The target is a putative glutathione-dependent formaldehyde-activating enzyme from Halomonas elongata. The site is mostly loops, mixing prolines and aromatic rings with charged side chains, and the binder is a nanobody.

Target sequence: MLLEGSCHCGAVRFRVVSPHPYPFNRCYCSICRKTAGGGGYAINLSGDADTLVVHGAEHTSIYQAEIDGLTSPGERHFCSRCASALWVFDPRWPELVHPFASAIDSDLPRPPERVHLMLENKPDWVEIESREQDRCFAGYPDESIAEWHARLGLEEG

Starting nanobody: QLQLVETGGGLVKPGGSLRLSCVVSGFTFKSYAMAWVRQAPGKELEWVSGIRSSGSNTHYEDSVRGRFTISTDNAKNTLYLQMSSLKPEDTAVYYCARVSKDKMPFDYWGQGTQVTVSS

Predicted complex (target, then binder):
């Protein structure tokens, strides 16, 4: 599926091809919560890094979190003008890019189940709106984005 | 049987150069992104450099960018790390690693080769 995204101010626009377009995972870790600025979580999609096309790249900035005094190689790309979170690129997985679902302007399919992860980092005021079929994890889930789509027969080529 | 074998480590003075090699068997080498990781004494594993399966895109940790070059030779199933301008803080065991397609960054590792940078 071709994904089309942008920042709020329009200075940055991008396209990426994803075989895994379902916005099913909600990450409640402190980095996602603080950098996304939303209701306590972020949703990361997965895409083919070779297909990423960016317009207005001069208006992007990169944040790399410090963990225990060490800079993480994971790159959080955001608009330098309006602060919109756009995508994560981690060079440890150089063939993948992870756009935030919040940055996508094209239609996204509705996930039949959700995964709530990193709940050990969730502050008490954030309430989980889970459904019966949803799965919850204190830390990382037991399925990758690709494995979730494959298990449910939702891969798009 | 899957194997990754690193060679080329050794003792070198600051400012010196080394070339690490990693010979791979037991999987289709050109189908996987590959990486070098290192572990200094008493420290956690640190990603150093990565290369896509196509061999066309390379990535480097900030402290080694401009000094280290990752490359592959698909005909020899070999991953390389050319290291130059070596510093004492580059002292570590260097591991060749296969990038995981799924959950963890790396799913297979070599036994490592020791690099020691000392005056």
């Amino acid at each position: 599926m071709l994904l089309e995204g942008s920042c709020h101010c329009g200075a940055v626009r991008f396209r990426v091809v994803s075989p895994h377009p379902y916005p099913f995972n909600r990450c409640y870790c402190s980095i996602c919560r603080k950098t996304a600025g939303g209701g306590g979580y972020a949703i990361n999609l997965s895409g083919d890094a070779d297909t990423l096309v960016v317009h207005g790249a001069e208006h992007t900035s990169i944040y790399q979190a410090e963990i225990d005094g060490l800079t993480s190689p994971g790159e959080r790309h955001f608009c330098s003008r309006c602060a919109s979170a756009l995508w994560v690129f981690d060079p440890r997985w150089p063939e993948l890019v992870h756009p935030f679902a919040s940055a996508i302007d094209s239609d996204l399919p509705r996930p039949p189940e959700r995964v709530h992860l990193m709940l050990e980092n969730k502050p008490d005021w954030v309430e989980i709106e889970s459904r019966e079929q949803d799965r919850c994890f204190a830390g990382y889930p037991d399925e990758s984005i690709a494995e979730w789509h494959a298990r449910l027969g939702l891969e798009e080529g | 049987q899957l194997q990754l074998v690193e060679t080329g480590g050794g003792l070198v003075k600051p400012g010196g150069s080394l070339r690490l090699s990693c010979v791979v068997s037991g999987f289709t080498f050109k189908s996987y992104a590959m990486a070098w990781v290192r572990q200094a004494p008493g420290k956690e594993l640190e990603w150093v450099s990565g290369i896509r399966s196509s061999g066309s895109n390379t990535h480097y940790e900030d402290s080694v960018r401009g000094r280290f070059t990752i490359s592959t030779d698909n005909a020899k199933n070999t991953l390389y790390l050319q290291m130059s301008s070596l510093k004492p803080e580059d002292t570590a065991v260097y591991y060749c690693a296969r990038v995981s397609k799924d959950k963890m960054p790396f799913d297979y590792w070599g036994q490592g080769t020791q690099v020691t940078v000392s005056s």

All structures and binding effects here are computed, not measured. Residues are numbered sequentially along each chain, not by an antibody scheme.

The starting nanobody gathers around the target loop from F89 to E95, using all three CDRs and framework residue W47, while CDR3 also reaches the target's D142, E143 and E147. Each variant is built from the best design so far, the incumbent, and compared with it.

Does K103M hurt binding, given that this CDR3 lysine forms a salt bridge with the target's E147, hydrogen bonds to the D142 backbone and lies against D142 and E143? Yes, predicted binding suffers. The variant cannot be placed reliably on the target, but methionine probably gives up the lysine's polar bonds without enough in return.

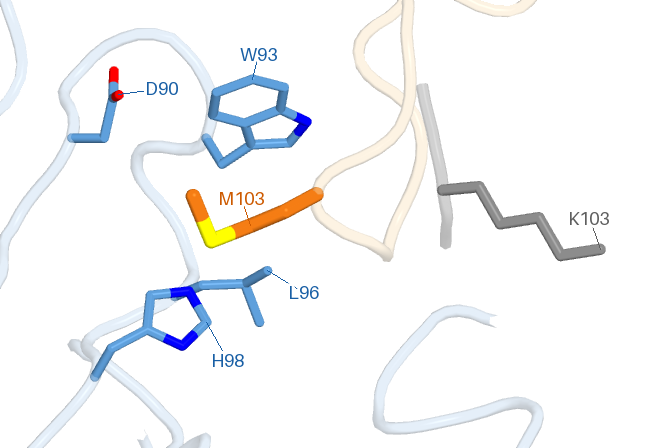
K103M with the old binder laid onto the new pose, showing the old side chain in gray, the new one in orange and target residues D90, W93, L96 and H98 in blue. Only one of the repeated predictions is pictured each time, with dashes for its possible hydrogen bonds; the text counts only contacts that most of the models share.

True or false: K103W, which removes the same lysine and salt bridge, makes a weaker binder. False: it is predicted to be much stronger, and becomes the incumbent. The tryptophan settles against the target's L117, Y140, P141 and S144 and hydrogen bonds to the E143 backbone, while the binder's D102 gains a backbone hydrogen bond to target W93. Since methionine does not help, the benefit likely comes from the broad ring more than from hydrophobicity alone.

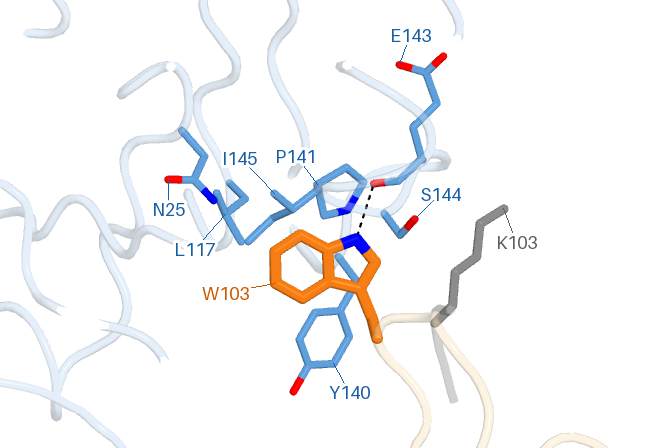
K103W among target residues including L117, Y140, P141, E143 and S144.

In CDR2, S53 hydrogen bonds to the target's E95 through both backbone and side chain. Does S53N retain, exceed or fall short of the incumbent's binding? It falls far short in the prediction, with no dependable structure to inspect. Asparagine is polar too, but may be too long to reproduce serine's geometry.

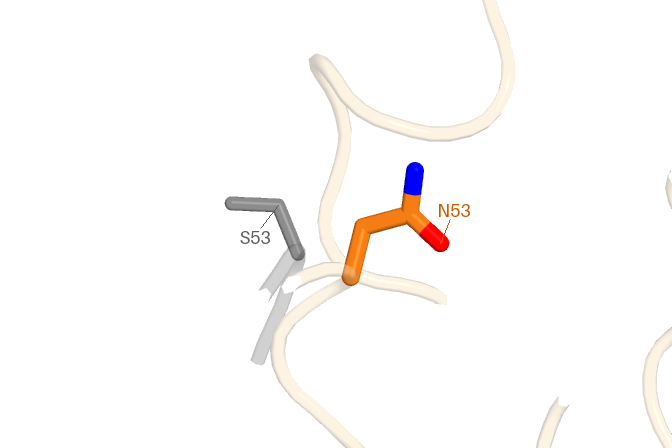
S53N, with the old binder laid onto the new pose.

Does S53Y, which trades that serine beside target E95 for an aromatic ring, do anything to binding at all? Yes, it sharply weakens predicted binding. The new contacts are uncertain, though tyrosine presumably holds its hydroxyl too far out to stand in for serine's.

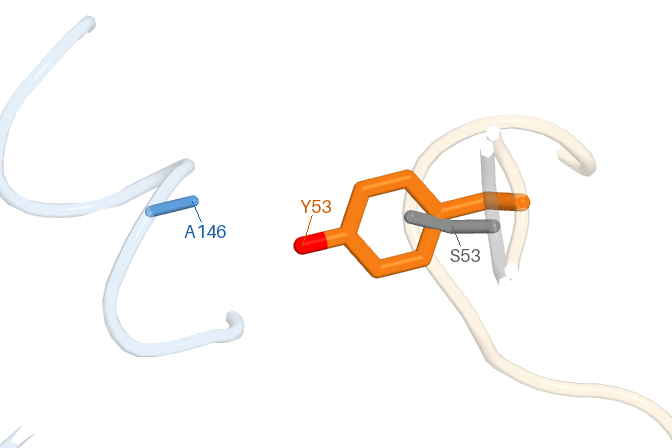
S53Y and target A146, with the old binder overlaid on the new pose.

F106 in CDR3 rests against the target's R92. Would you expect F106M to help the nanobody engage? No, it is predicted to hinder engagement badly, and no clear binding mode emerges. A flat ring may support the arginine in a way a flexible chain cannot.

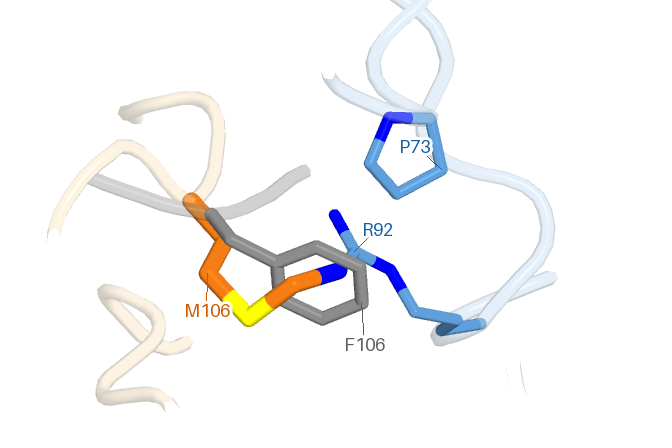
F106M near target P73 and R92, with the old binder overlaid on the new pose.

V99A trims a CDR3 valine that touches the target's W93 and P94. Would this variant outcompete the incumbent? No, it is expected to lose by a wide margin. Its placement is unresolved, but alanine plausibly leaves a gap beside those rings.

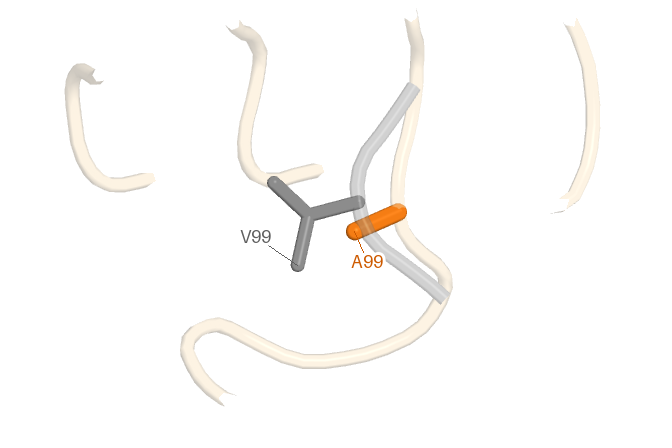
V99A, with the old binder laid onto the new pose.

I51 in CDR2 only grazes the target's P94. Before I51L goes on an order sheet, does it hurt binding? Yes, computed binding suffers greatly, and the complex is no longer well defined. So faint a contact does not explain the loss.

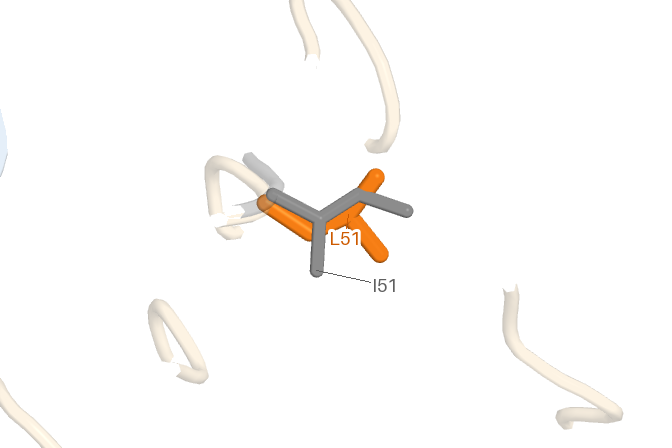
I51L, with the old binder laid onto the new pose.

True or false: H59Y, at a CDR2 position lying against the target's F89 and P91, weakens the binder. False: predicted binding strengthens, and the edit joins K103W in the incumbent. Tyrosine keeps both contacts and adds target P94, although the binder's R52 loses its packing against target D50. The larger ring probably covers more of the prolines, which pair well with aromatic faces.

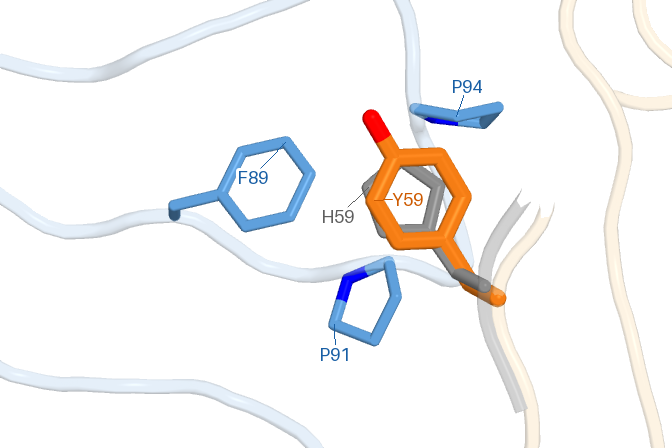
H59Y beside target F89, P91 and P94.

S53Y returns together with P105L, changing both the serine bonded to target E95 and a CDR3 proline that touches target R92 and W93. Does the pair match, beat or trail the incumbent? It trails far behind in predicted binding. Y53 keeps the backbone bond to E95 and gains a hydrogen bond to target D50, but its side chain now merely leans on E95. L105 trades packing for a backbone bond to W93.

Elsewhere, the binder's D102 and W103 gain contacts, but its R52 loses a hydrogen bond to target P94, and its V99 and A33 lose touch with P94 and E95, respectively. A looser hold on the central loop may be the cause, though the two edits' shares cannot be separated.

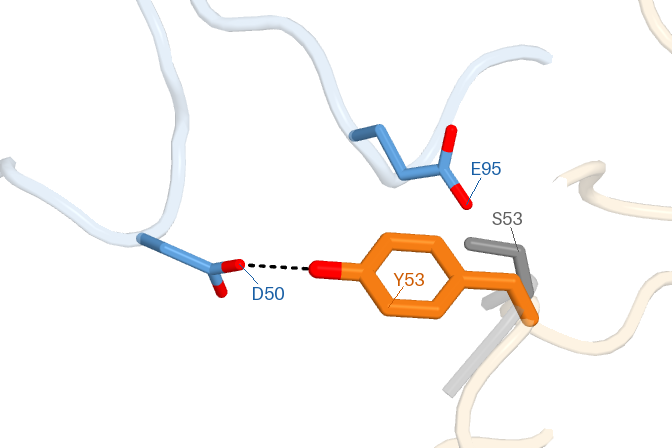
S53Y beside target D50 and E95.

D102 in CDR3 bonds through its backbone to target W93 and sits near the like charge of target E147. Does D102Y make any difference? Yes, it greatly weakens modelled binding. The tyrosine lies against the target's H20, I145, A146 and E156, hydrogen bonding to the last. Meanwhile the binder's W103 leaves target L117, Y140 and S144 for P23, N25 and V115, a displacement that may cost more than removing the repulsion gains.

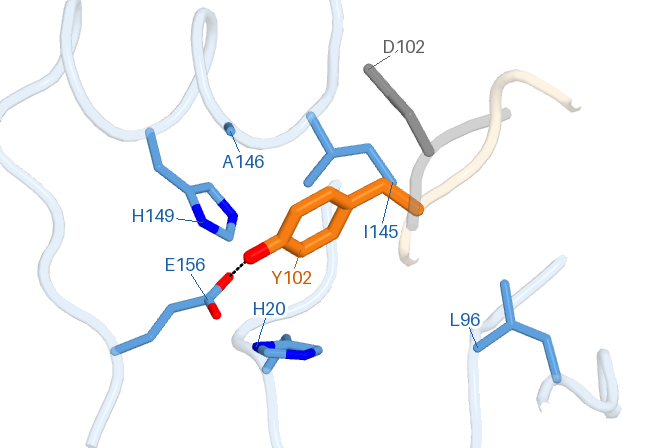
D102Y with target residues including H20, I145, A146 and E156, the old binder overlaid on the new pose.

G50 in CDR2 has no steady contact with the target, and S100 in CDR3 just brushes target W93. Should G50S and S100P together help engagement? Yes, they are predicted to help, and both enter the incumbent. S50 hydrogen bonds to the target's P91 backbone and touches P94, while P100 still only brushes W93.

Nearby, the binder's D102 swaps its bond to W93 for one to target S144 and a contact with A146. Binder W103 exchanges target L117 for N44, and binder V99 lets go of P94. Serine may fill a small polar gap and proline may stiffen CDR3, but neither edit is tested alone.

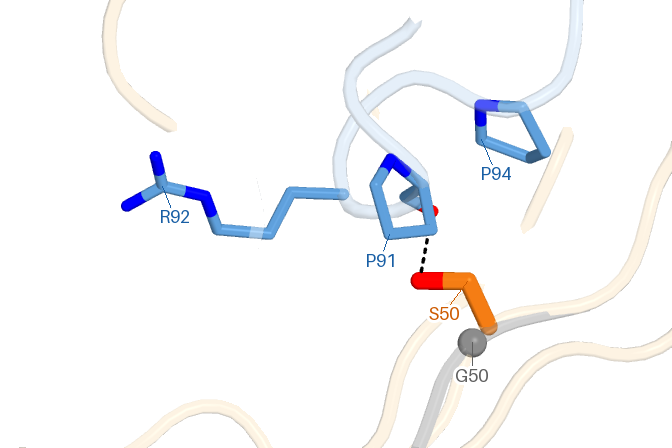
G50S beside target P91, R92 and P94.

A33 in CDR1 nestles against the target's P94 and E95, the glutamate that binder S53 holds. Would a variant with A33K and S53D outcompete the incumbent? No, it is predicted to lose heavily, and it has no trustworthy pose. Lysine could crowd the loop, aspartate could repel E95, or both.

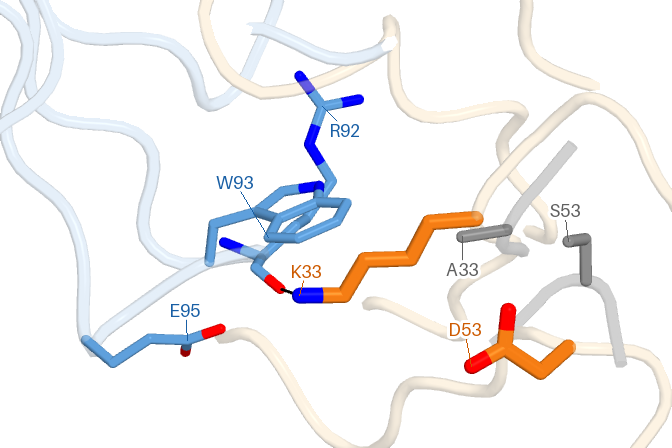
A33K and S53D with target R92, W93 and E95, the old binder overlaid on the new pose.

The binder's V99 now touches only target W93. Does enlarging it with V99Y do any harm? Yes, predicted binding drops steeply, leaving the new contacts in doubt. With alanine also faring poorly, this space seems sized for something like valine.

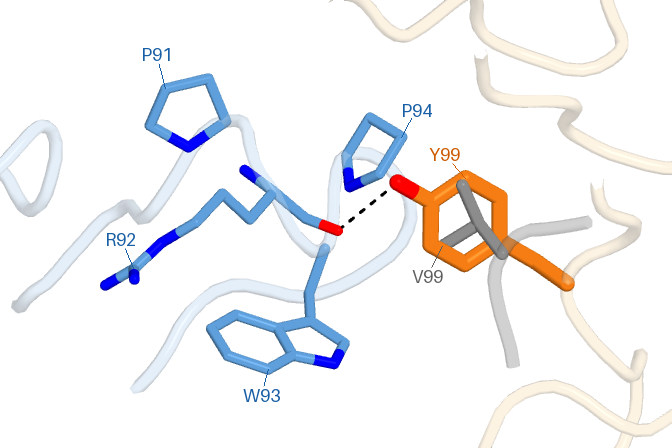
V99Y with target P91, R92, W93 and P94, the old binder overlaid on the new pose.

The binder's S50 bonds to the target's P91 backbone, and its D102 bonds to target S144 near E147. True or false: S50M with D102R makes a weaker binder. True: it is predicted to be far weaker, with no settled pose. Arginine might seem to suit E147, but both edits put long side chains where short ones make hydrogen bonds, and either could be responsible.

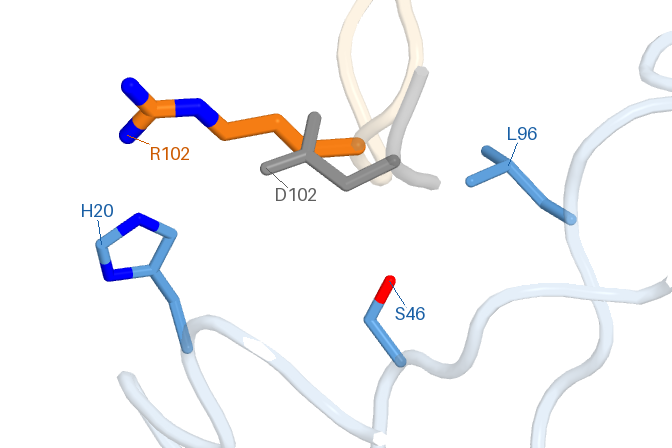
D102R with target H20, S46 and L96, the old binder overlaid on the new pose.

The best design overall carries G50S, H59Y, S100P and K103W. It is predicted to bind far better than the start, and its interface is modelled with confidence.

Final nanobody: QLQLVETGGGLVKPGGSLRLSCVVSGFTFKSYAMAWVRQAPGKELEWVSSIRSSGSNTYYEDSVRGRFTISTDNAKNTLYLQMSSLKPEDTAVYYCARVPKDWMPFDYWGQGTQVTVSS

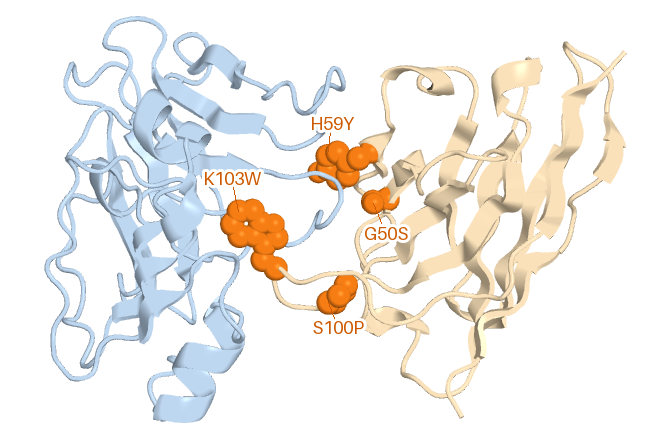
The final complex, with the target in pale blue, the binder in pale orange and the side chains changed from the start as orange spheres.

What the predictions favor is a close fit around the target's F89 to E95 loop. Aromatic binder residues cover its rings and its arginine: W47 on P91 and R92, Y59 on F89, P91 and P94, and F106 on R92 and W93. Binder position 103 prefers tryptophan to lysine or methionine. It ends up against the target's N44, V88, W93 and H98, though its partners shift between models, so its exact seat is less certain.

Between those rings, the predictions favor compact binder side chains: alanine at 33, valine at 99, and serines at 50 and 53 that bond to the target's P91 backbone and E95. The binder's R52 adds a salt bridge to target D50 and a bond to the P94 backbone. Edits to avoid include enlarging S53, resizing V99, removing the ring at 106, adding bulk at 102 and even the mild-looking I51L. New contacts elsewhere appear to be a poor trade when they unsettle the hold on the central loop.